The target was a carboxypeptidase regulatory-like domain-containing protein from Isosphaeraceae.

Target sequence: MILDRRAAMLAALLLPFAGSGCGGVPEAAAKLSTTVPVQGKVTYKGKPLTHGTVVFEPDAGREAHGEIGPDGGYTLSTFKAGDGAVAGKHRISISGLNKKDLPLKYHAPSSSAIEFEVGADKSDYPIDLK

Starting nanobody binder, numbered sequentially along the chain: QVQLQESGGGLVQAGGSLRLSCAASGSTIKFSGSDWDRQAPGKQRELVATISSFGKTTYADSVKGRFTISRDNAKNTVYLQMNSLKPEDTAVYYCNAASYSRAGGPIDYWGQGTQVTVSS

The two are predicted to dock like this:
């Protein structure tokens, strides 16, 4: 054998598609498997909000957002529409409203004083702003 | 049309540092949250660091104290400063960012990745 297997061993550069056959969004298929559905309704002083965005900021991982519909309903999305939020503790805030419609304390997770524990056993998270 | 582009990867000796950048080409989209992931050969992709729309950062335990995620909102660019690099940090590093619109909901943007190789 004039040529040995050393050059063939260096051809192990074919690892590029090993286990990654999906050409779509490879961003952590494990991350998508860790999100759980989250929905609810947002009320302020007993009345549904009709627009704005709910934000769930977790202690670890990617934050989730959901648009508030005309009935106050929202559904969270993190990586794709409707996939929910990562499990764990979240701080909640509402964006996209001015202070005339919603006090500024609710506009940031650090001041809203609203927390939920997100888990697989529960998908409904009503938000009652005082 | 918007594409995230990672840069700053390469070959480095153990103990060294690299700074990765992730920027959107040809766009003024404001990102609400951003992540760095990595994937080593034969392993599942793992989350390395996150930065929220309000600037909260989180890190995988394996990189805490060595890596720092940051964002320059004026440049719409996310960075990963990697210090005290180890051979086990060898991976393709991916950035990801999200934008939200009222009509369309979340739009996720992905880079193609940049190779980081740490030699012993």
């Amino acid at each position: 054998m004039i040529l040995d297997r050393r050059a063939a061993m260096l051809a192990a550069l074919l690892l590029p598609f090993a286990g990654s056959g999906c050409g779509g969004v490879p961003e952590a298929a494990a991350k998508l498997s860790t999100t759980v559905p989250v929905q609810g309704k947002v009320t302020y002083k007993g009345k549904p909000l009709t627009h704005g965005t709910v934000v769930f900021e977790p202690d670890a991982g990617r934050e989730a957002h959901g648009e508030i519909g005309p009935d106050g309903g929202y559904t969270l999305s993190t990586f794709k529409a409707g996939d929910g939020a990562v499990a764990g503790k979240h701080r909640i805030s509402i964006s996209g409203l001015n202070k005339k419609d919603l006090p500024l304390k609710y506009h940031a997770p650090s001041s809203s004083a609203i927390e939920f524990e997100v888990g697989a056993d529960k998908s409904d998270y009503p938000i009652d702003l005082k | 049309q918007v594409q995230l582009q990672e840069s700053g990867g390469g070959l480095v000796q153990a103990g060294g540092s690299l700074r990765l950048s992730c920027a959107a080409s040809g766009s003024t989209i404001k990102f609400s949250g951003s992540d760095w992931d990595r994937q080593a050969p034969g392993k599942q992709r793992e989350l390395v660091a996150t930065i929220s729309s309000f600037g909260k950062t989180t890190y995988a335990d394996s990189v805490k104290g060595r890596f720092t995620i940051s964002r320059d909102n004026a440049k719409n660019t996310v960075y990963l400063q990697m210090n005290s690099l180890k051979p086990e940090d060898t991976a393709v590093y991916y950035c990801n960012a999200a934008s939200y619109s009222r009509a369309g909901g979340p739009i996720d943007y992905w880079g193609q990745g940049t190779q980081v190789t740490v030699s012993s």

All structures and changes in binding described here were computed, not measured.

## Mutant 1: S32N, T58S, Y100F, G104R

The model predicted improved binding for S32N, T58S, Y100F and G104R together. In binder CDR1, Ser32 had only grazed target Glu63 and His65, whereas Asn32 rested against His65. Binder Phe100 stayed on that histidine without the tyrosine hydroxyl, Ser58 stayed on target Ala60, and position 104 made no lasting contact. As the pose shifted, binder Arg102 gained a salt bridge to target Glu67, and binder Asp35 lost one to target Lys31. No single mutation could be credited, and all four entered the baseline.

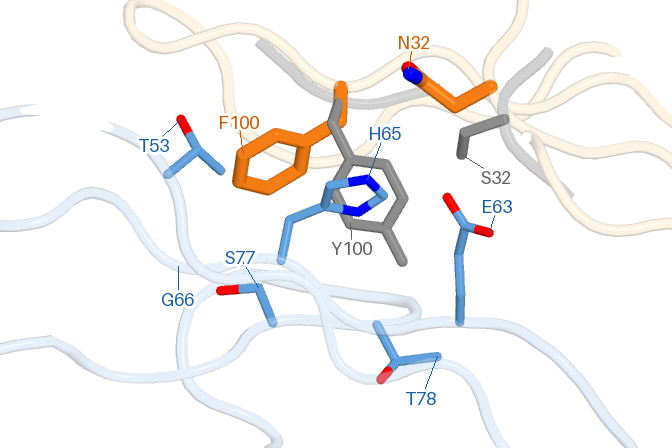
Y100F and S32N near target Glu63, His65 and Thr78, with old side chains gray, new ones orange and target residues blue. In every panel, a dashed line is a polar contact in that particular model; only those that persist from model to model count as bonds in the text.

## Mutant 2: S52N

S52N was made in binder CDR2, and predicted binding was essentially unchanged. The amide hydrogen-bonded to target Glu57 as the hydroxyl had, though the packing against Glu57 was lost. Binder Lys56 gained a salt bridge to target Asp59, while binder Ala98 left target Arg62. Either small donor appeared to suit the Glu57 carboxylate. The baseline kept Ser52.

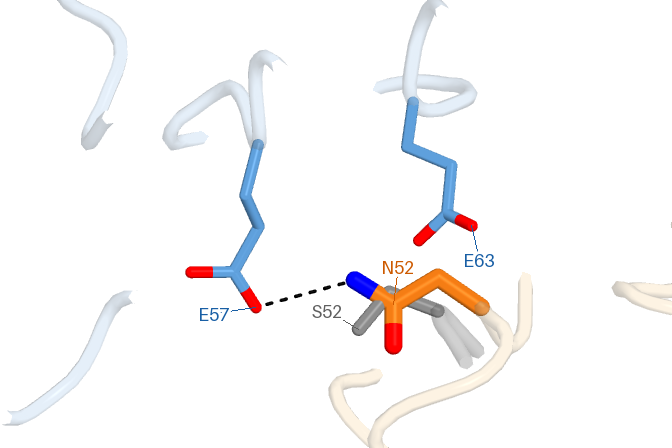
S52N beside target Glu57 and Glu63.

## Mutant 3: F54R, G105R, D108N

Once F54R, G105R and D108N were made, the modelled interaction was weakened. Binder Arg54 still lay against target Ala108 and Pro109, a nonpolar patch that probably suited phenylalanine better. In binder CDR3, Arg105 found no stable partner, and Asn108 traded the salt bridge with target Arg62 for a hydrogen bond to the target Phe79 backbone. Binder Arg102 also lost target Glu67. The mutations were dropped.

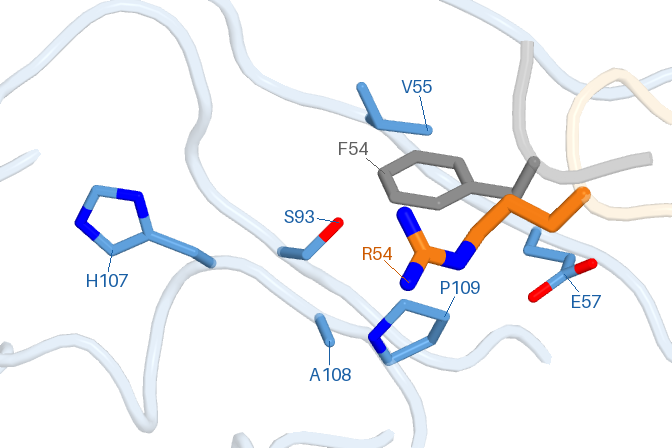
F54R near target Glu57, Ala108 and Pro109.

## Mutant 4: S52E, N96E, D108S

Introducing S52E, N96E and D108S gave much looser predicted binding. No reliable pose emerged, leaving only the old contacts to interpret. Binder Ser52 had bonded to target Glu57, where a glutamate could meet repulsion. Binder Asn96 and Asp108 had both held target Arg62, so two polar anchors may have been disturbed at once. The baseline stood.

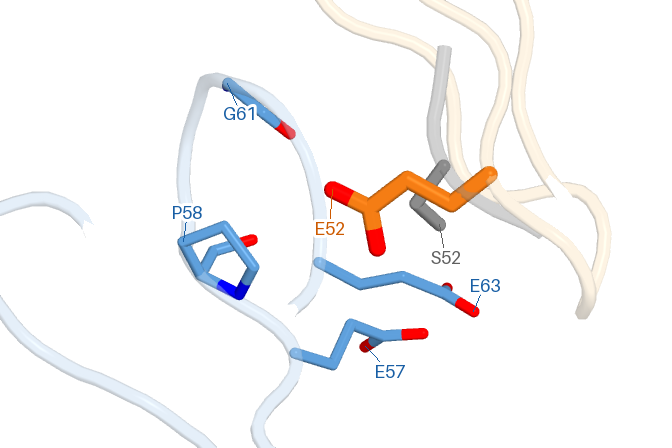
S52E near target Glu57, Gly61 and Glu63.

## Mutant 5: F100Q

For F100Q, the model returned roughly unaltered binding. The ring in binder CDR3 had packed against target His65, which glutamine only brushed. Packing of binder Ala98 on target Arg62 and binder Arg102 on target Glu67 also lapsed. An aromatic ring therefore seemed dispensable here, although the baseline retained Phe100.

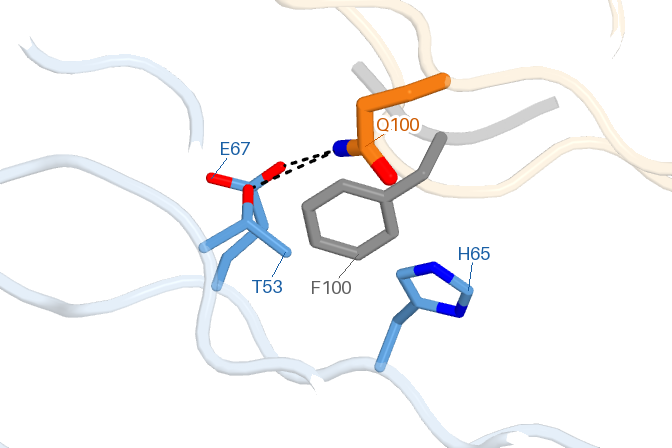
F100Q near target Thr53, His65 and Glu67, with the old binder laid onto the new pose.

## Mutant 6: T28I, F54R, P106V

The binder received T28I, F54R and P106V, and computed binding declined. Binder Arg54 formed a salt bridge with target Glu57 but left target Ala108, while binder Ser52 lost its hold on Glu57, perhaps displaced by the arginine. Binder Pro106 had lain along target Ser77 through Lys80, and valine kept all but Lys80. Binder position 28 had no lasting contact either way. Nothing was carried forward.

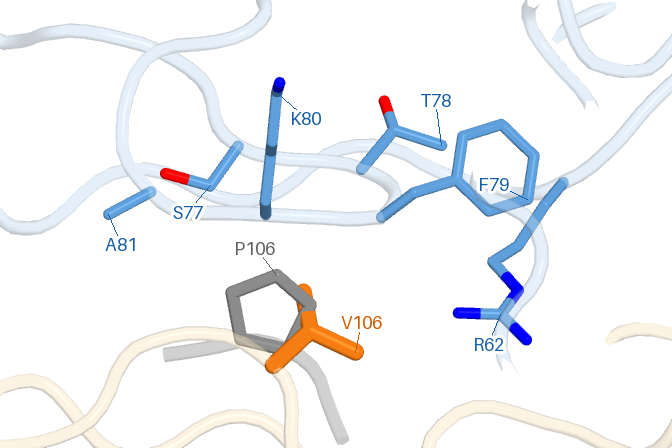
P106V beside the target loop from Ser77 to Ala81.

## Mutant 7: S53D, F54M, T57V, A98G

With S53D, F54M, T57V and A98G in place, the predicted interaction was severely undermined. The binder could not be placed with confidence. Its Ser53 had hydrogen-bonded to target Glu63, so aspartate plausibly set like charges together. The mutant also gave up the Phe54 ring against target Pro109 and the Ala98 methyl against target Arg62. Binder Thr57 had had no regular partner. All four mutations were discarded.

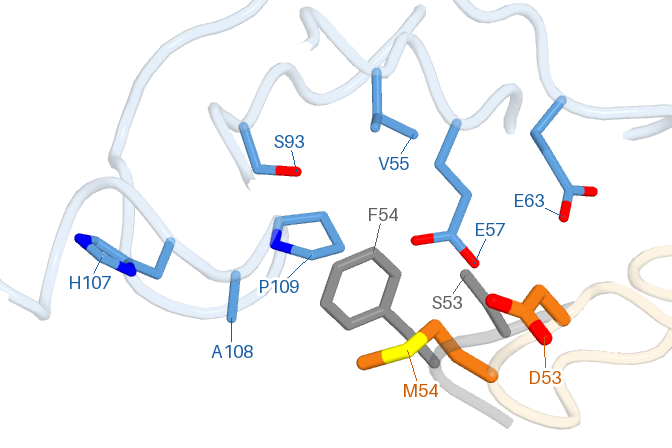
F54M and S53D near target Glu57, Glu63, Ala108 and Pro109.

## Mutant 8: F54G, S58F, Y109G

When F54G, S58F and Y109G were introduced, the prediction was far looser binding. The pose was too uncertain to read. Glycine removed the binder ring that had covered target Ala108 and Pro109, and binder Phe58 may have been too bulky beside target Ala60. Binder Tyr109 had not steadily touched the target but might have supported CDR3. The baseline was retained.

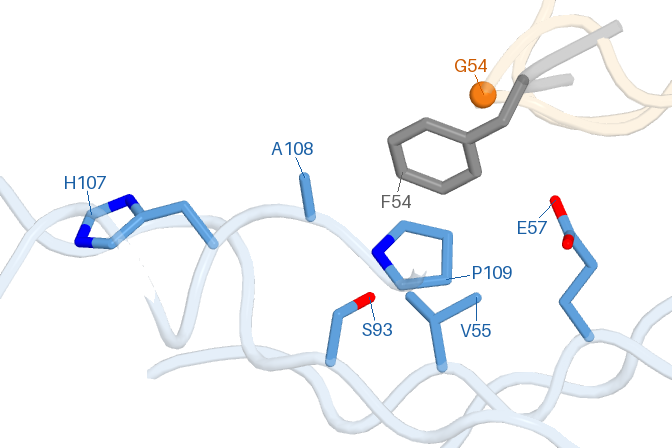
F54G near target Val55, Ala108 and Pro109.

## Mutant 9: S53F, K56I, F100Q, I107L

Model output for S53F, K56I, F100Q and I107L showed impaired binding. Binder Phe53 lost serine's hydrogen bonds to target Glu63. Binder Ile56 removed a positive charge near target Arg91 and still touched target Glu57, but left target Asp59. Neither Gln100 nor Leu107 of the binder held a contact. Since F100Q alone had been neutral, the CDR2 losses were the likelier cause. None of these mutations was kept.

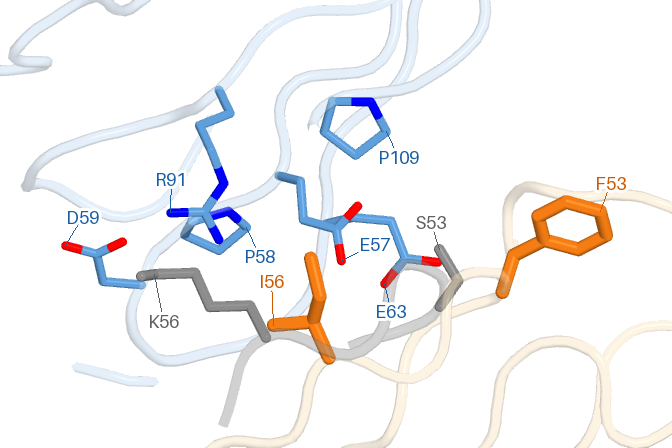
K56I and S53F near target Glu57, Asp59, Glu63 and Arg91.

## Mutant 10: D35Q, S58A, P106L

D35Q, S58A and P106L were made, and the predicted outcome was a steep decline. No dependable pose remained. Binder Asp35 had formed a salt bridge with target Arg62, which neutral glutamine could not reproduce. Binder Ala58 lacked the hydroxyl of the serine beside target Ala60, and leucine replaced the rigid proline along target Ser77 through Lys80. Any of these could have contributed, and the baseline stood.

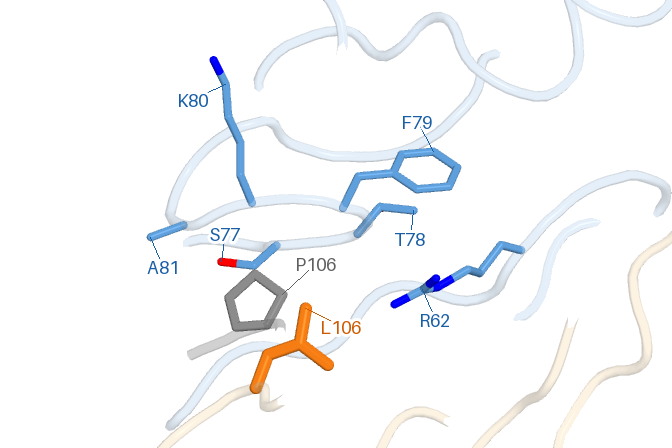
P106L near target Ser77, Thr78, Phe79 and Lys80.

## Mutant 11: T50N

Once T50N was made, the modelled interaction was strengthened. In binder CDR2, Asn50 sat against target Gly61 just as threonine had, so the local contact did not explain the gain. The pose shifted, however, and target Lys31 gained salt bridges with binder Asp35 and Asp37 and packing from binder Trp110. The benefit may thus have been indirect. T50N joined the baseline.

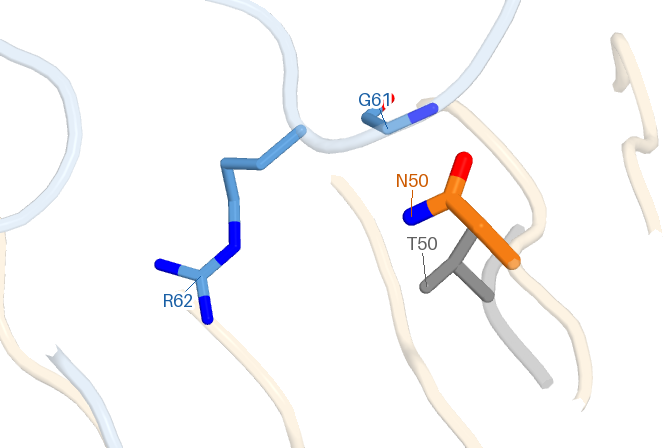
T50N beside target Gly61 and Arg62.

## Mutant 12: N50Y, R102K, I107G

Introducing N50Y, R102K and I107G left predicted binding much looser. The model settled on no trustworthy pose. Binder Asn50 had sat against target Gly61, where a tyrosine ring may not have fitted. Binder Lys102 kept the charge of the arginine that had touched target Glu67, and glycine at the noncontacting position 107 may have made CDR3 too flexible. The mutant was set aside.

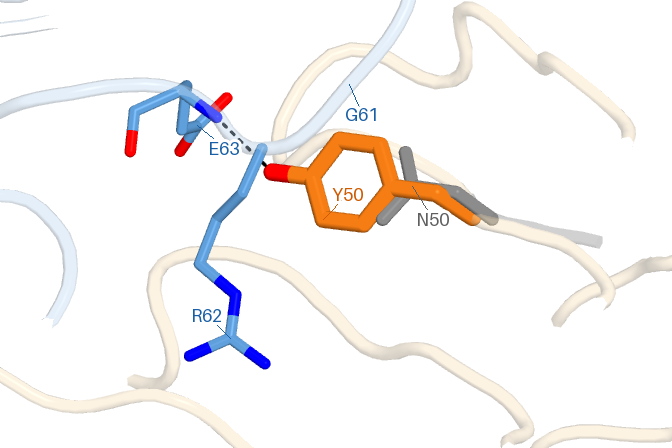
N50Y beside target Gly61, Arg62 and Glu63.

## Mutant 13: S58G, F100I, D108E

For S58G, F100I and D108E, the model reported greatly impaired binding. Binder Gly58 lost target Ala60, and Ile100 kept target His65 but lost target Glu67. Binder Glu108 preserved the salt bridge to target Arg62, although binder Ala98 left that arginine, possibly an effect of the longer acid. These modest changes did not fully explain so large a drop. The baseline was unchanged.

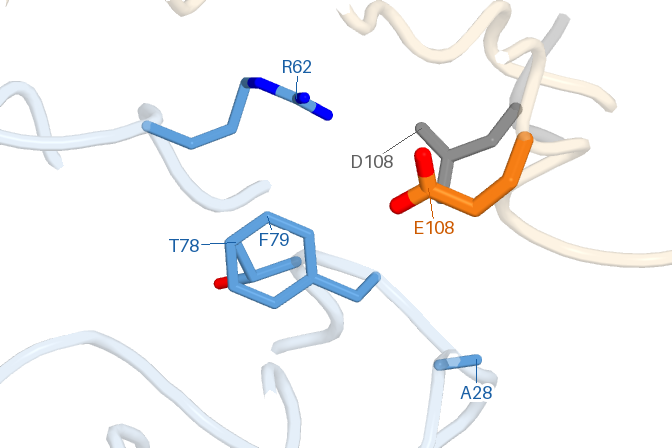
D108E near target Arg62, Thr78 and Phe79.

## Mutant 14: G33V, S52N, D108N

The binder was given G33V, S52N and D108N, and computed binding improved. In CDR1, Val33 packed against target Arg62, where glycine had offered no side chain. Binder Asn108 replaced its salt bridge with hydrogen bonds to Arg62 and the target Phe79 backbone, and Asn52 still bonded to target Glu57. Binder Phe54 and Lys56 gained interactions with Glu57, while the salt bridges to target Lys31 disappeared.

S52N had been neutral alone and D108N had appeared in a poorer mutant, making Val33 a plausible contributor, though it was never isolated. All three entered the baseline.

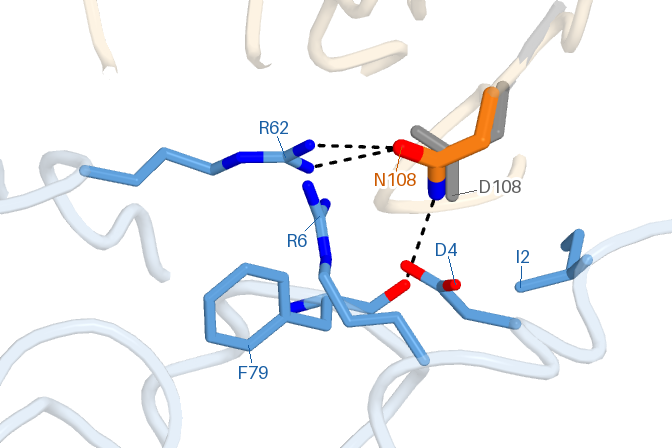
D108N near target Asp4, Arg62 and Phe79, with the old binder laid onto the new pose.

## Mutant 15: A103G

With A103G made, the predicted interaction grew stronger. Ala103 in binder CDR3 had lacked a stable contact, whereas Gly103 made a backbone hydrogen bond to target Glu67. Glycine's wider range of backbone angles may have let the loop turn toward it. Elsewhere, binder Val33 reached target Glu63, binder Asn50 moved from target Gly61 to Arg62, and binder Lys56 exchanged its salt bridge with target Glu57 for a bond to the target Asp59 backbone. A103G was kept.

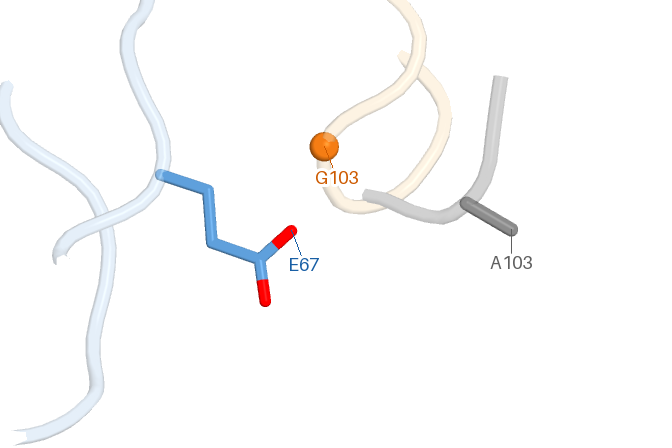
A103G beside target Glu67, with the old binder laid onto the new pose.

## Best design and target preferences

Mutant 15 was the best overall, with far better predicted binding than the start and a confidently modelled interface. It carried S32N, G33V, T50N, S52N, T58S, Y100F, A103G, G104R and D108N.

Final sequence: QVQLQESGGGLVQAGGSLRLSCAASGSTIKFNVSDWDRQAPGKQRELVANINSFGKTSYADSVKGRFTISRDNAKNTVYLQMNSLKPEDTAVYYCNAASFSRGRGPINYWGQGTQVTVSS

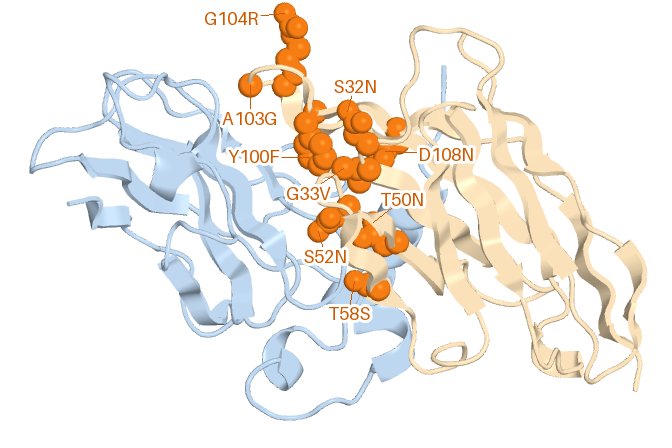
The whole final complex, with the target pale blue, the binder pale orange and side chains that differ from the start as orange spheres.

The predictions favored a binder that surrounded target Arg62 with an acid at position 35, amides at 96 and 108, and compact packing residues at 33 and 50. In the final model, binder Asp35 and Asp37 also paired with target Arg6.

Along the target's acidic stretch, they favored small neutral donors at binder 52 and 53 for target Glu57 and Glu63, lysine at 56 for target Asp59, and glycine at 103 for target Glu67. Packing came from binder Phe54 on target Val55 and Pro109, binder Ser58 on target Ala60, and binder Pro106 on target Phe79 and Lys80. Binder position 100 tolerated glutamine in place of phenylalanine.

The warnings were less certain because they came from combined mutations. The predictions disfavored binders with acids at 52 or 53, aromatic bulk at 50, 53 or 58, or replacements for Asp35, Phe54 or Pro106.